Interviewer: The target is the DNA replication and repair protein RecF from Pseudoalteromonas atlantica: MKLDSVQIRNLRNLQHVTFKPSHGVNFILGINGSGKSSILEAIHYLGFGRSFRTSKHKNVIQNEQESFTVFCECLEDSTTQRLGLSRSINDTVSVSINGIKGNKVSDLVSLLPVQIFTPQSSDILLGAPKLRRKYIDWCLFHVEHSFLTCSNAYSRLLKHNNALCRKQQVGYANPQRVYWTDLLAQYGSELTEFRNAMMTRLIPLITSNLAQFLPEFCVEISYYRGWEKGLELNEALTKSADRDYKNGYISVGPHKADVRFKISGKPAQEVLSRGQLRMLVAALQLATTQCLMSYTQKTCIFLLDDVGAELDAAKREVFIDRLLESNTQLFVTAIEEHQLEFIDKYQNKKMFHVEHGQVREES

The starting binder is a nanobody: EVQLVESGGGLVQPGRSLTLSCAASGFTFNEYDYSWYRQAPGKQRELVALIYGGSTLYADSVKGRFTISRDNAKNSIYLQMNSLRPEDTALYYCAAETIDWFSGTESTDYWGQGTQVTVSS

In silico complex, binder last:
Amino acid sequence: MKLDSVQIRNLRNLQHVTFKPSHGVNFILGINGSGKSSILEAIHYLGFGRSFRTSKHKNVIQNEQESFTVFCECLEDSTTQRLGLSRSINDTVSVSINGIKGNKVSDLVSLLPVQIFTPQSSDILLGAPKLRRKYIDWCLFHVEHSFLTCSNAYSRLLKHNNALCRKQQVGYANPQRVYWTDLLAQYGSELTEFRNAMMTRLIPLITSNLAQFLPEFCVEISYYRGWEKGLELNEALTKSADRDYKNGYISVGPHKADVRFKISGKPAQEVLSRGQLRMLVAALQLATTQCLMSYTQKTCIFLLDDVGAELDAAKREVFIDRLLESNTQLFVTAIEEHQLEFIDKYQNKKMFHVEHGQVREES
Amino acid sequence: EVQLVESGGGLVQPGRSLTLSCAASGFTFNEYDYSWYRQAPGKQRELVALIYGGSTLYADSVKGRFTISRDNAKNSIYLQMNSLRPEDTALYYCAAETIDWFSGTESTDYWGQGTQVTVSS
């Protein structure tokens, strides 16, 4: 879906903001502290149910207010939808879809695929494998309708099986441990099949994007499923059982999966500069956007925070061009207009100026 | 404040039925998945039943006899326990959990105080 209008209430310094974005690219100019990232945070909240800036919802609510609200009208294939989210100090969440309340946050976020590129986005490559699993799983959530149910079942079974390992570690054996481990293997195998299929779709797209963003490198991309090659998951769980009981946790399975990026046999993060790592992340996020469009015909809303600090001018232009080719609605923040000198070529664009939590469209 | 309050426990004869209820308050009911756990005297707490995303999972020992359900209008979770056996005697707990819908990351747990079920002739 593409946003036709956005209304933000009581979010950080944004008391009451309404604006009508372009379906193409939206440039948001303002000094640090003006509210430009808070506009992206509001849109991000619609697509993730949480902030990209803080884990504490109280930090998002404007001072002396009890809640914040983000509302949008959006268009998908000539159908207009009205979407809203409100979150209170006491962590009450309200989701409205076309005037109907009582929806789950997952219902809302499934309607609005949102991605964000920030100064911290290199953490996908520099951080723990969990961040790379989240990269795959974002795409699966929007492409595979059965993924959420399977992923939830695996996580709960993993929690239960870890508890059984801790009890065994202190001498308690559960007579049903084989039953629970077999269920874990069943859902873990299904989750792994989803991820393998997704990686098969993503690798060619990432490779094609890297030919444009990092032509000087050959990046080898592989998926580690989380256990030994040549075994079914139930066999791997049986093989690791004594170690798992001793250590108090399940050590094999899709919760141990990773995506590996190598250049000449070395981890890419040991070879690439910080600027080159940002280009690899851009190639990754473009690939998920392309995959979403290709398999679902869904449009992505893409947020570029502080584009002038993250990408040089030529790479900014290429990245924006490729996102727009994938039917993406863009929101790009910058401090100074000169960081956006290439924008005159875009016909479907809007400029917004943000000062003291107020938004003005440039005519 | 988050609260989960179990009810419906009691003393019953083998082969009879009970329905346990769990009333939830202080949070957005629809955002959570729900489970029942039990702890028999001298034993560790074990998972009995789980309801998540319109699906259910059961422990092998209760499958076919117990049914978990939820009523979103009443913010309540139920455990229908049929064909009760002496080994079902335990303190039964309701639990609420969320899961990150992108990665299946471990969720926050809320627990009730429990309701006692005793199956004895």
């Amino acid at each position: 879906m593409k946003l036709d209008s956005v209304q933000i209430r009581n979010l950080r310094n944004l008391q009451h903001v309404t604006f009508k974005p372009s379906h193409g690219v939206n440039f948001i100019l303002g000094i640090n502290g003006s509210g430009k990232s808070s506009i992206l945070e509001a849109i991000h909240y619609l697509g993730f149910g949480r902030s990209f800036r803080t884990s504490k919802h109280k930090n998002v609510i404007q001072n002396e207010q009890e809640s914040f609200t983000v509302f949008c009208e959006c268009l998908e294939d000539s159908t207009t939808q009205r979407l809203g989210l409100s979150r209170s100090i006491n962590d009450t969440v309200s989701v409205s879809i076309n005037g109907i309340k009582g929806n789950k946050v997952s219902d809302l976020v499934s309607l609005l695929p949102v991605q964000i590129f920030t100064p911290q986005s290199s953490d996908i490559l520099l951080g723990a494998p969990k961040l790379r699993r989240k990269y795959i799983d974002w795409c699966l959530f929007h492409v595979e309708h059965s993924f959420l149910t399977c992923s939830n079942a695996y996580s709960r079974l993993l929690k239960h099986n870890n508890a059984l390992c801790r009890k065994q570690q202190v001498g308690y054996a559960n007579p049903q441990r084989v039953y629970w481990t077999d269920l874990l293997a069943q859902y873990g195998s299904e989750l792994t099949e989803f991820r393998n299929a997704m990686m098969t779709r993503l690798i060619p797209l990432i490779t094609s994007n890297l030919a444009q963003f990092l032509p000087e490198f050959c990046v080898e991309i592989s998926y580690y499923r989380g256990w030994e090659k040549g075994l079914e998951l139930n066999e791997a769980l049986t093989k690791s059982a004594d170690r798992d009981y001793k250590n108090g946790y399940i050590s094999v399975g899709p919760h141990k999966a990773d995506v590996r990026f190598k250049i000449s046999g070395k981890p890419a993060q040991e070879v690439l500069s910080r600027g080159q790592l940002r280009m690899l992340v851009a190639a990754l996020q473009l690939a998920t956007t392309q995959c979403l469009m290709s398999y679902t015909q869904k449009t992505c809303i893409f947020l570029l925070d502080d584009v002038g600090a993250e990408l040089d001018a030529a790479k900014r232009e290429v990245f924006i061009d490729r996102l727009l080719e994938s039917n993406t609605q863009l929101f790009v923040t910058a401090i100074e207009e000169h960081q956006l000198e290439f924008i005159d070529k875009y016909q479907n664009k809007k400029m917004f100026h943000v000062e003291h939590g107020q938004v003005r469209e440039e005519s | 404040e988050v609260q989960l309050v179990e009810s419906g426990g009691g003393l019953v004869q083998p082969g009879r039925s009970l329905t346990l209820s769990c009333a939830a308050s202080g949070f957005t009911f629809n955002e959570y998945d729900y489970s029942w756990y039990r702890q028999a005297p001298g034993k560790q707490r074990e998972l009995v039943a789980l309801i998540y995303g319109g699906s259910t999972l059961y422990a092998d020992s209760v499958k076919g006899r117990f049914t978990i359900s939820r009523d979103n209008a009443k913010n309540s979770i139920y455990l229908q326990m049929n064909s009760l056996r002496p080994e079902d005697t335990a303190l039964y707990y309701c639990a609420a959990e969320t899961i990150d819908w992108f990665s299946g990351t471990e969720s926050t747990d809320y627990w009730g105080q429990g309701t006692q079920v005793t199956v004895s002739s």

Numbering each chain sequentially, where does the binder sit?

Designer: On a mostly helical surface. Its CDR3 loop reaches a hydrophobic patch around target Phe48, Trp138 and Phe141, and its acidic residues pair with target Arg50, Arg156 and Lys159. CDR2 and the framework cover target Leu157, Tyr179 and Trp180. All structures and binding effects here are computed predictions, not laboratory measurements.

Interviewer: Does the Thr28Met design bind less or more avidly than our starting baseline?

Designer: Less avidly, by prediction. In CDR1, Thr28 hydrogen-bonds to the backbone of target Val93. Methionine has no hydroxyl for that bond, a plausible cause, though the design yields no reliable pose to inspect. Threonine stays.

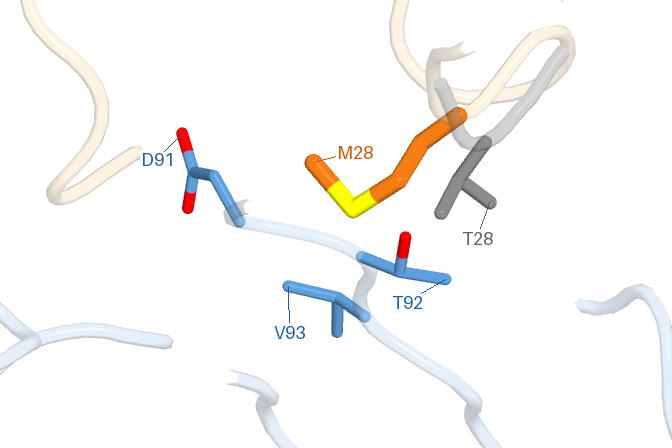
Thr28Met beside target Asp91, Thr92 and Val93, with the old side chain gray, the new one orange and target residues blue. In every panel, a dashed line is a polar contact in that particular model; some don't hold up in repeat predictions, and the text doesn't count them.

Interviewer: Does Trp101Val improve or worsen binding?

Designer: Neither; the prediction looks neutral. Valine keeps this CDR3 position against target Phe141 and Leu148, so a smaller hydrophobic group seems sufficient in this pose. The baseline keeps tryptophan.

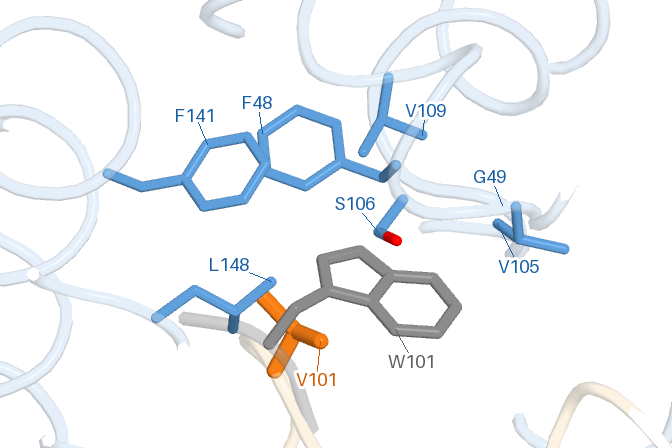
Trp101Val near target Phe48, Val109, Phe141 and Leu148.

Interviewer: True or false: Thr105Arg changes binding very little.

Designer: True, as modelled. Thr105 in CDR3 has no stable contact. Arginine forms a salt bridge with target Asp91 but approaches target Arg87, so attraction and repulsion may cancel. It is not kept.

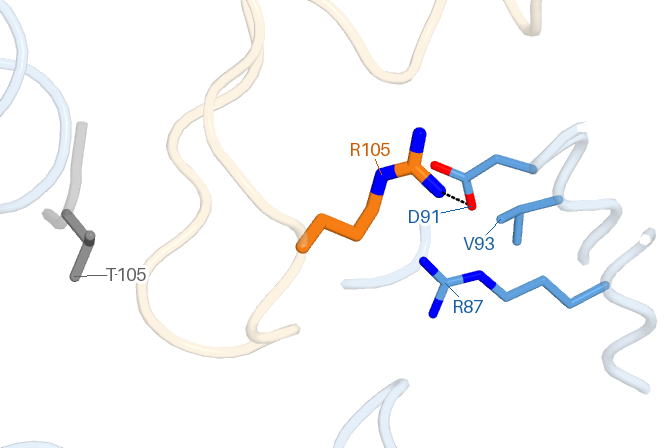
Thr105Arg near target Arg87, Asp91 and Val93.

Interviewer: Would Asn30Ser with Leu50Met bind more weakly or more strongly?

Designer: Slightly more weakly, the prediction suggests. The shorter serine in CDR1 loses asparagine's hydrogen bond to the backbone of target Gly102. Methionine in CDR2 still lies against target Arg156, but binder Glu97 loses its backbone bond to that arginine. Either loss could matter, and the baseline stands.

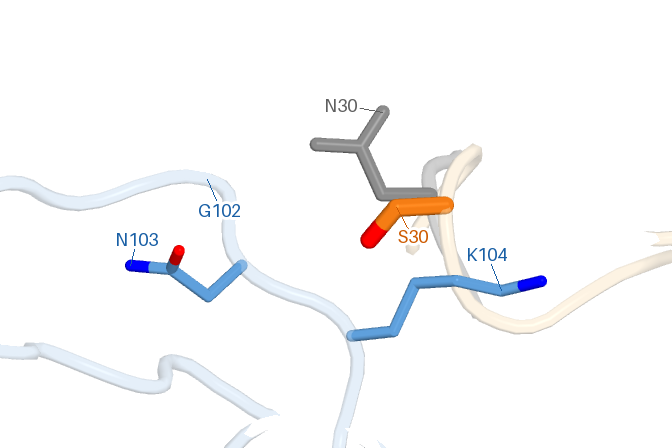
Asn30Ser beside target Gly102, Asn103 and Lys104.

Interviewer: Would Trp101Phe with Phe102Trp be a gain or a loss?

Designer: A slight predicted gain, making this the baseline. Position 101 loses its stable contacts, and position 102 keeps target Trp138 and Phe141 but leaves Phe48. The contacts do not explain the improvement.

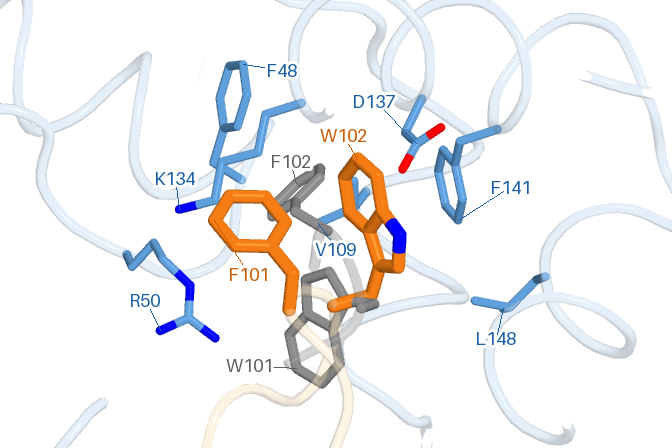
Trp101Phe and Phe102Trp near target Phe48, Phe141 and Leu148.

Interviewer: Which direction does affinity move with Thr105Tyr?

Designer: Nowhere; computed affinity stays put. Neither side chain holds on to the target, so the ring apparently adds nothing. Threonine remains.

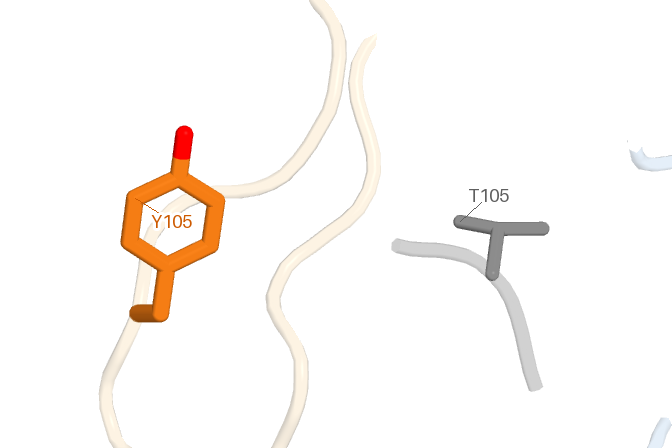
Thr105Tyr, with no target residue close enough to draw.

Interviewer: With Leu57Val, Ala59Tyr, Gly104Asn and Glu106Ser, is binding less or more avid?

Designer: Far less avid in the prediction, with no dependable pose, so all are dropped. In CDR2, Leu57 rests against target Leu157 and Tyr187, and Ala59 against target Trp180. Valine may fall short, or tyrosine may crowd the site. The two CDR3 positions have no stable baseline contacts, but their replacements could alter the loop's shape.

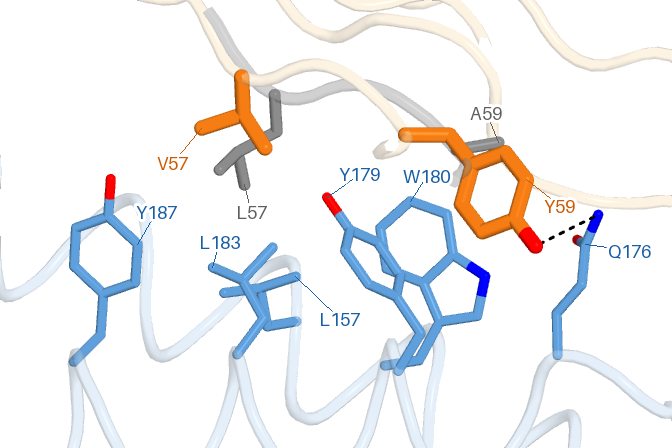
Leu57Val and Ala59Tyr near target Leu157, Trp180 and Tyr187.

Interviewer: Do Glu97Gln, Ile99Glu, Thr105Tyr, Glu106Ser and Ser107Asn together improve or worsen binding?

Designer: They are predicted to worsen it greatly, leaving no trustworthy pose. Glutamine removes the charge behind Glu97's salt bridges to target Arg156 and Lys159, while glutamate puts a charge where Ile99 nestles against target Ser155 and Arg156. Both are suspects, but five simultaneous CDR3 replacements prevent assigning blame. None is kept.

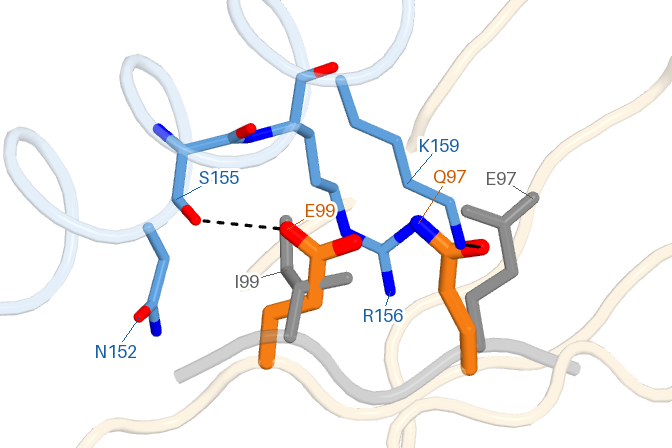
Glu97Gln and Ile99Glu near target Ser155, Arg156 and Lys159.

Interviewer: True or false: combining Phe101Trp, Trp102Phe, Thr105Glu, Glu106Thr and Ser107Thr changes binding very little.

Designer: False; predicted binding improves greatly, and this becomes the baseline. Unlike the disengaged phenylalanine, Trp101 contacts target Phe48, Val109 and Phe141 and hydrogen-bonds to the Phe48 backbone. Phe102 meets target Phe48, Arg50, Lys134 and Trp138. Thr106 gains target Ser155, Thr107 grazes target Lys159, and Glu105 has no stable partner.

The aromatic pair is simply the starting one restored, so I infer that the replacements at 105 to 107 collectively help the loop seat it better.

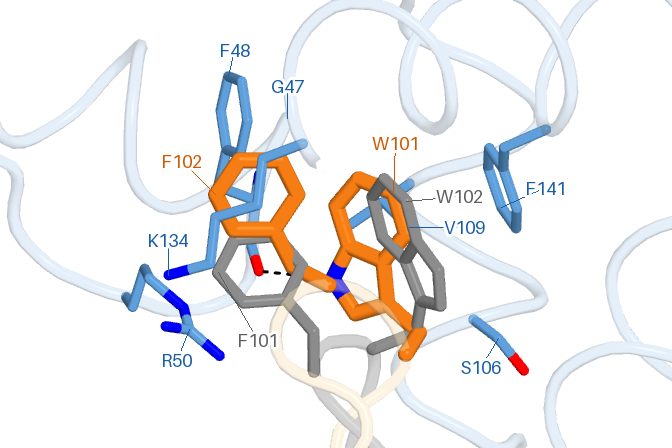
Phe101Trp and Trp102Phe near target Phe48, Arg50, Val109, Lys134 and Phe141.

Interviewer: Would Ala59Leu with Trp101Leu bind more weakly or more strongly?

Designer: Much more weakly, as computed, so both are discarded. Leu101 still reaches target Val109 and Phe141 and gains a backbone bond to target Arg50, but loses both interactions with target Phe48. It lacks tryptophan's broad ring and NH donor. Leu59 still meets target Trp180, while neighboring binder Asp60 loses target Gln176. Either replacement could be responsible.

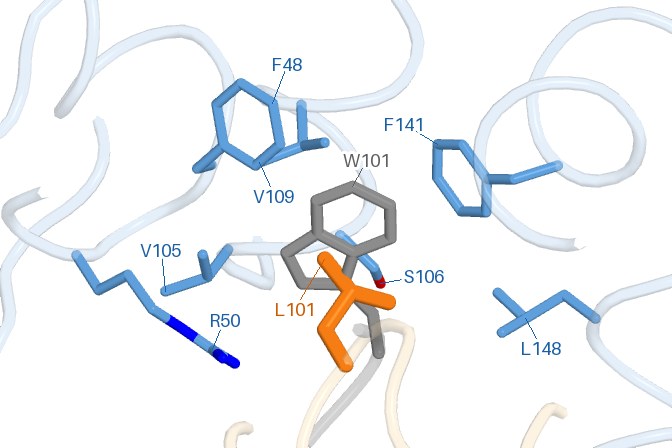
Trp101Leu near target Phe48, Arg50, Val109 and Phe141.

Interviewer: Would Leu50Phe, Phe102Tyr and Thr107Ser be a gain or a loss?

Designer: A predicted gain, and all three enter the baseline. Phe50 keeps leucine's contact with target Arg156, where a ring may suit the flat, positive side chain. That arginine gains a hydrogen bond with binder Tyr37 and loses its salt bridge with binder Asp33. Tyr102 retains target Phe48, Arg50 and Lys134 but leaves Trp138, and position 107 stays peripheral. Credit belongs to the group.

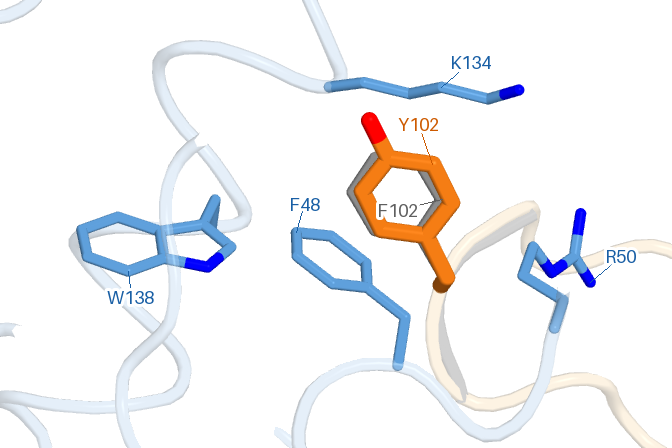
Phe102Tyr near target Phe48, Arg50, Lys134 and Trp138.

Interviewer: Which way does affinity move with Gly54Asp, Tyr102Phe and Thr108Asp?

Designer: It is expected to stay level. Position 54 in CDR2 finds no lasting partner either way, Phe102 trades target Arg50 for Trp138, and Asp108 in CDR3 loses threonine's hydrogen bond to target Lys159. New CDR1 contacts may compensate. The baseline holds.

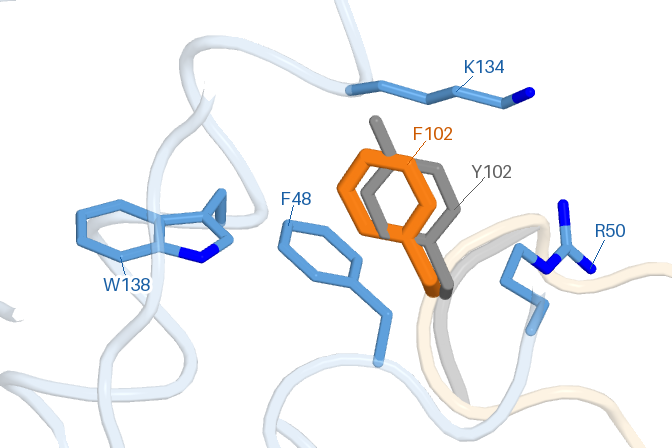
Tyr102Phe near target Phe48, Arg50, Lys134 and Trp138.

Interviewer: Does Gly54Asp with Ser103Thr bind less or more avidly?

Designer: Slightly more avidly, by prediction, and both carry forward. In CDR3, Ser103 only brushes the target, whereas threonine settles against target Lys134, perhaps through its extra methyl group. Asp54 has no stable contact, though it may still contribute.

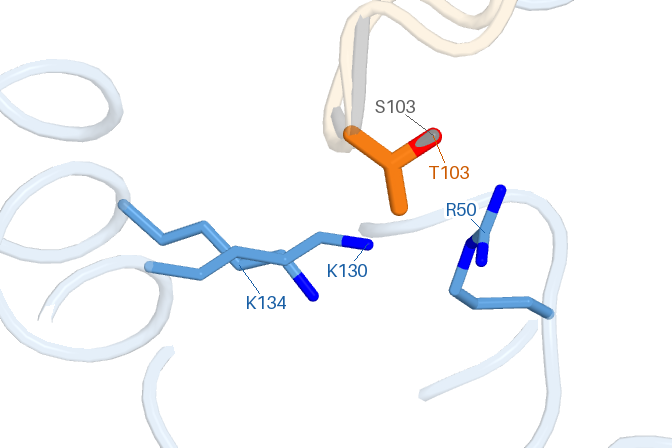
Ser103Thr near target Arg50, Lys130 and Lys134.

Interviewer: Do Phe50Trp, Tyr102Phe and Thr106Val improve or worsen binding?

Designer: Neither, as modelled. The larger Trp50 adds target Ala153, Phe102 again exchanges target Arg50 for Trp138, and Val106 adds target Arg156 and Lys159. Binder Asn30 and Arg45 lose hydrogen bonds, possibly offsetting this. Nothing carries forward.

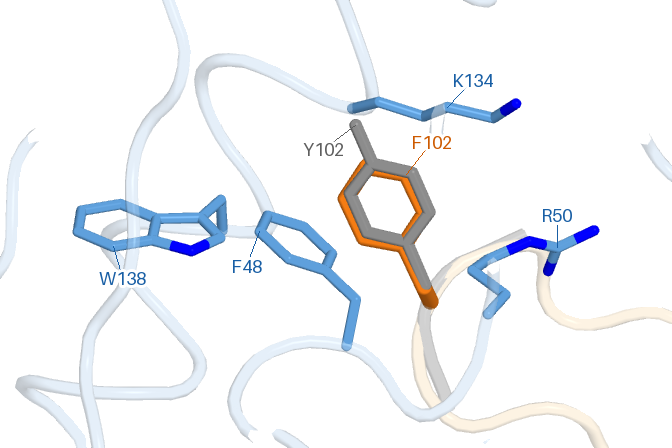
Tyr102Phe beside target Phe48, Arg50, Lys134 and Trp138.

Interviewer: True or false: Tyr102Phe, Thr106Val and Thr108Met change binding very little.

Designer: True, in the prediction. Phe102 and Val106 behave as before, but Met108 only skims target Arg156 and Lys159, giving up threonine's hydrogen bond. Binder Asn30 also loses its bond. Added packing may balance lost polar contacts, and the baseline stays.

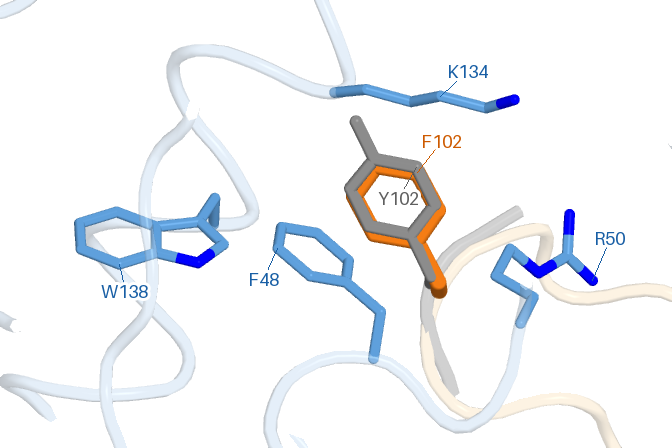
Tyr102Phe with target Phe48, Arg50, Lys134 and Trp138.

Interviewer: Would Glu31Asp, Tyr102Phe and Thr106Val bind more weakly or more strongly?

Designer: Probably neither; computed binding is roughly equal. Either acid at CDR1 position 31 makes only glancing contact. Phe102 and Val106 repeat their changes, while binder Tyr52 exchanges packing against target Thr149 and Ala153 for a hydrogen bond to target Asn152. It looks like an even trade, and none is adopted.

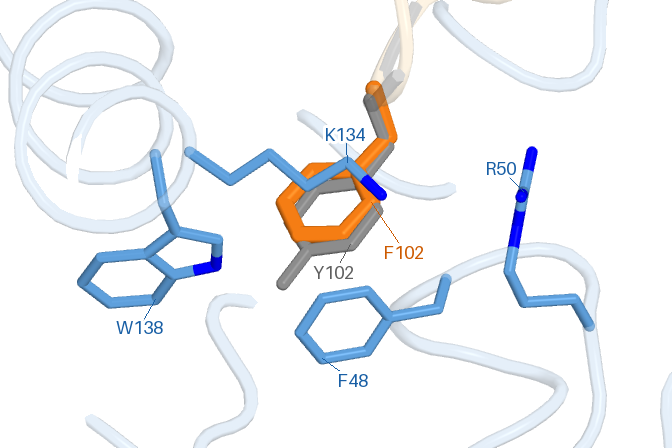
Tyr102Phe among target Phe48, Arg50, Lys134 and Trp138.

Interviewer: Would Tyr32Trp, Glu97Trp and Ser107Asp be a gain or a loss?

Designer: Neither one is predicted. Trp97 gives up the salt bridge to target Arg156 but still lies against it, so an aromatic face may substitute for the charge. Position 32 in CDR1 loses a faint contact with target Lys104, and position 107 still grazes target Lys159. The baseline is unchanged.

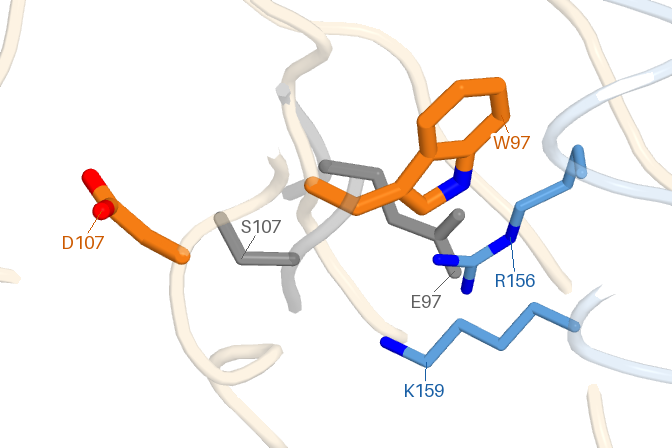
Glu97Trp and Ser107Asp near target Arg156 and Lys159.

Interviewer: Which design is best overall?

Designer: The one carrying Leu50Phe, Gly54Asp, Phe102Tyr, Ser103Thr, Thr105Glu and Glu106Thr. It has a confidently modelled interface and is predicted to bind far better than the start: EVQLVESGGGLVQPGRSLTLSCAASGFTFNEYDYSWYRQAPGKQRELVAFIYGDSTLYADSVKGRFTISRDNAKNSIYLQMNSLRPEDTALYYCAAETIDWYTGETSTDYWGQGTQVTVSS

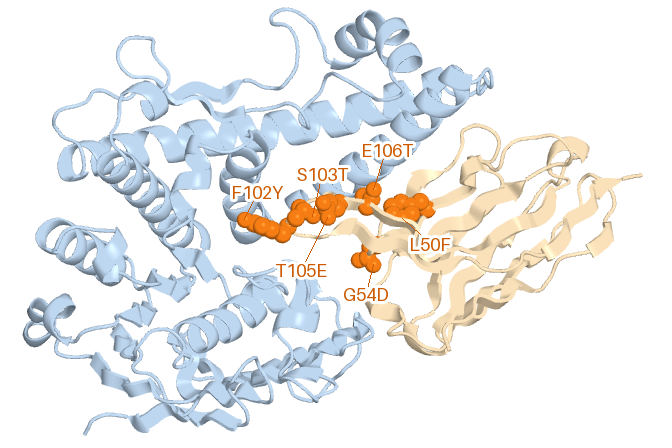
The final complex, with the target pale blue, the binder pale orange and side chains that differ from the start as orange spheres.

Interviewer: What does this target want from a binder?

Designer: The predictions favor an aromatic CDR3 tip against target Phe48: tryptophan at 101, and tyrosine or phenylalanine at 102. Its value seems to depend on the adjoining loop, where Glu105 and Thr106 belong to the largest gain and Thr103 to a slight one. Around target Arg156, they favor an aromatic residue at binder position 50 and accept glutamate or tryptophan at 97.

They also favor keeping binder Thr28 and Asn30 for hydrogen bonds to the target backbone, hydrophobic Leu57 and Ile99, and small Ala59 against target Trp180. They argue against methionine at 28 and, less certainly because the replacements come in groups, against bulk at 59, a shorter side chain at 57, charge at 99 and leucine at 101.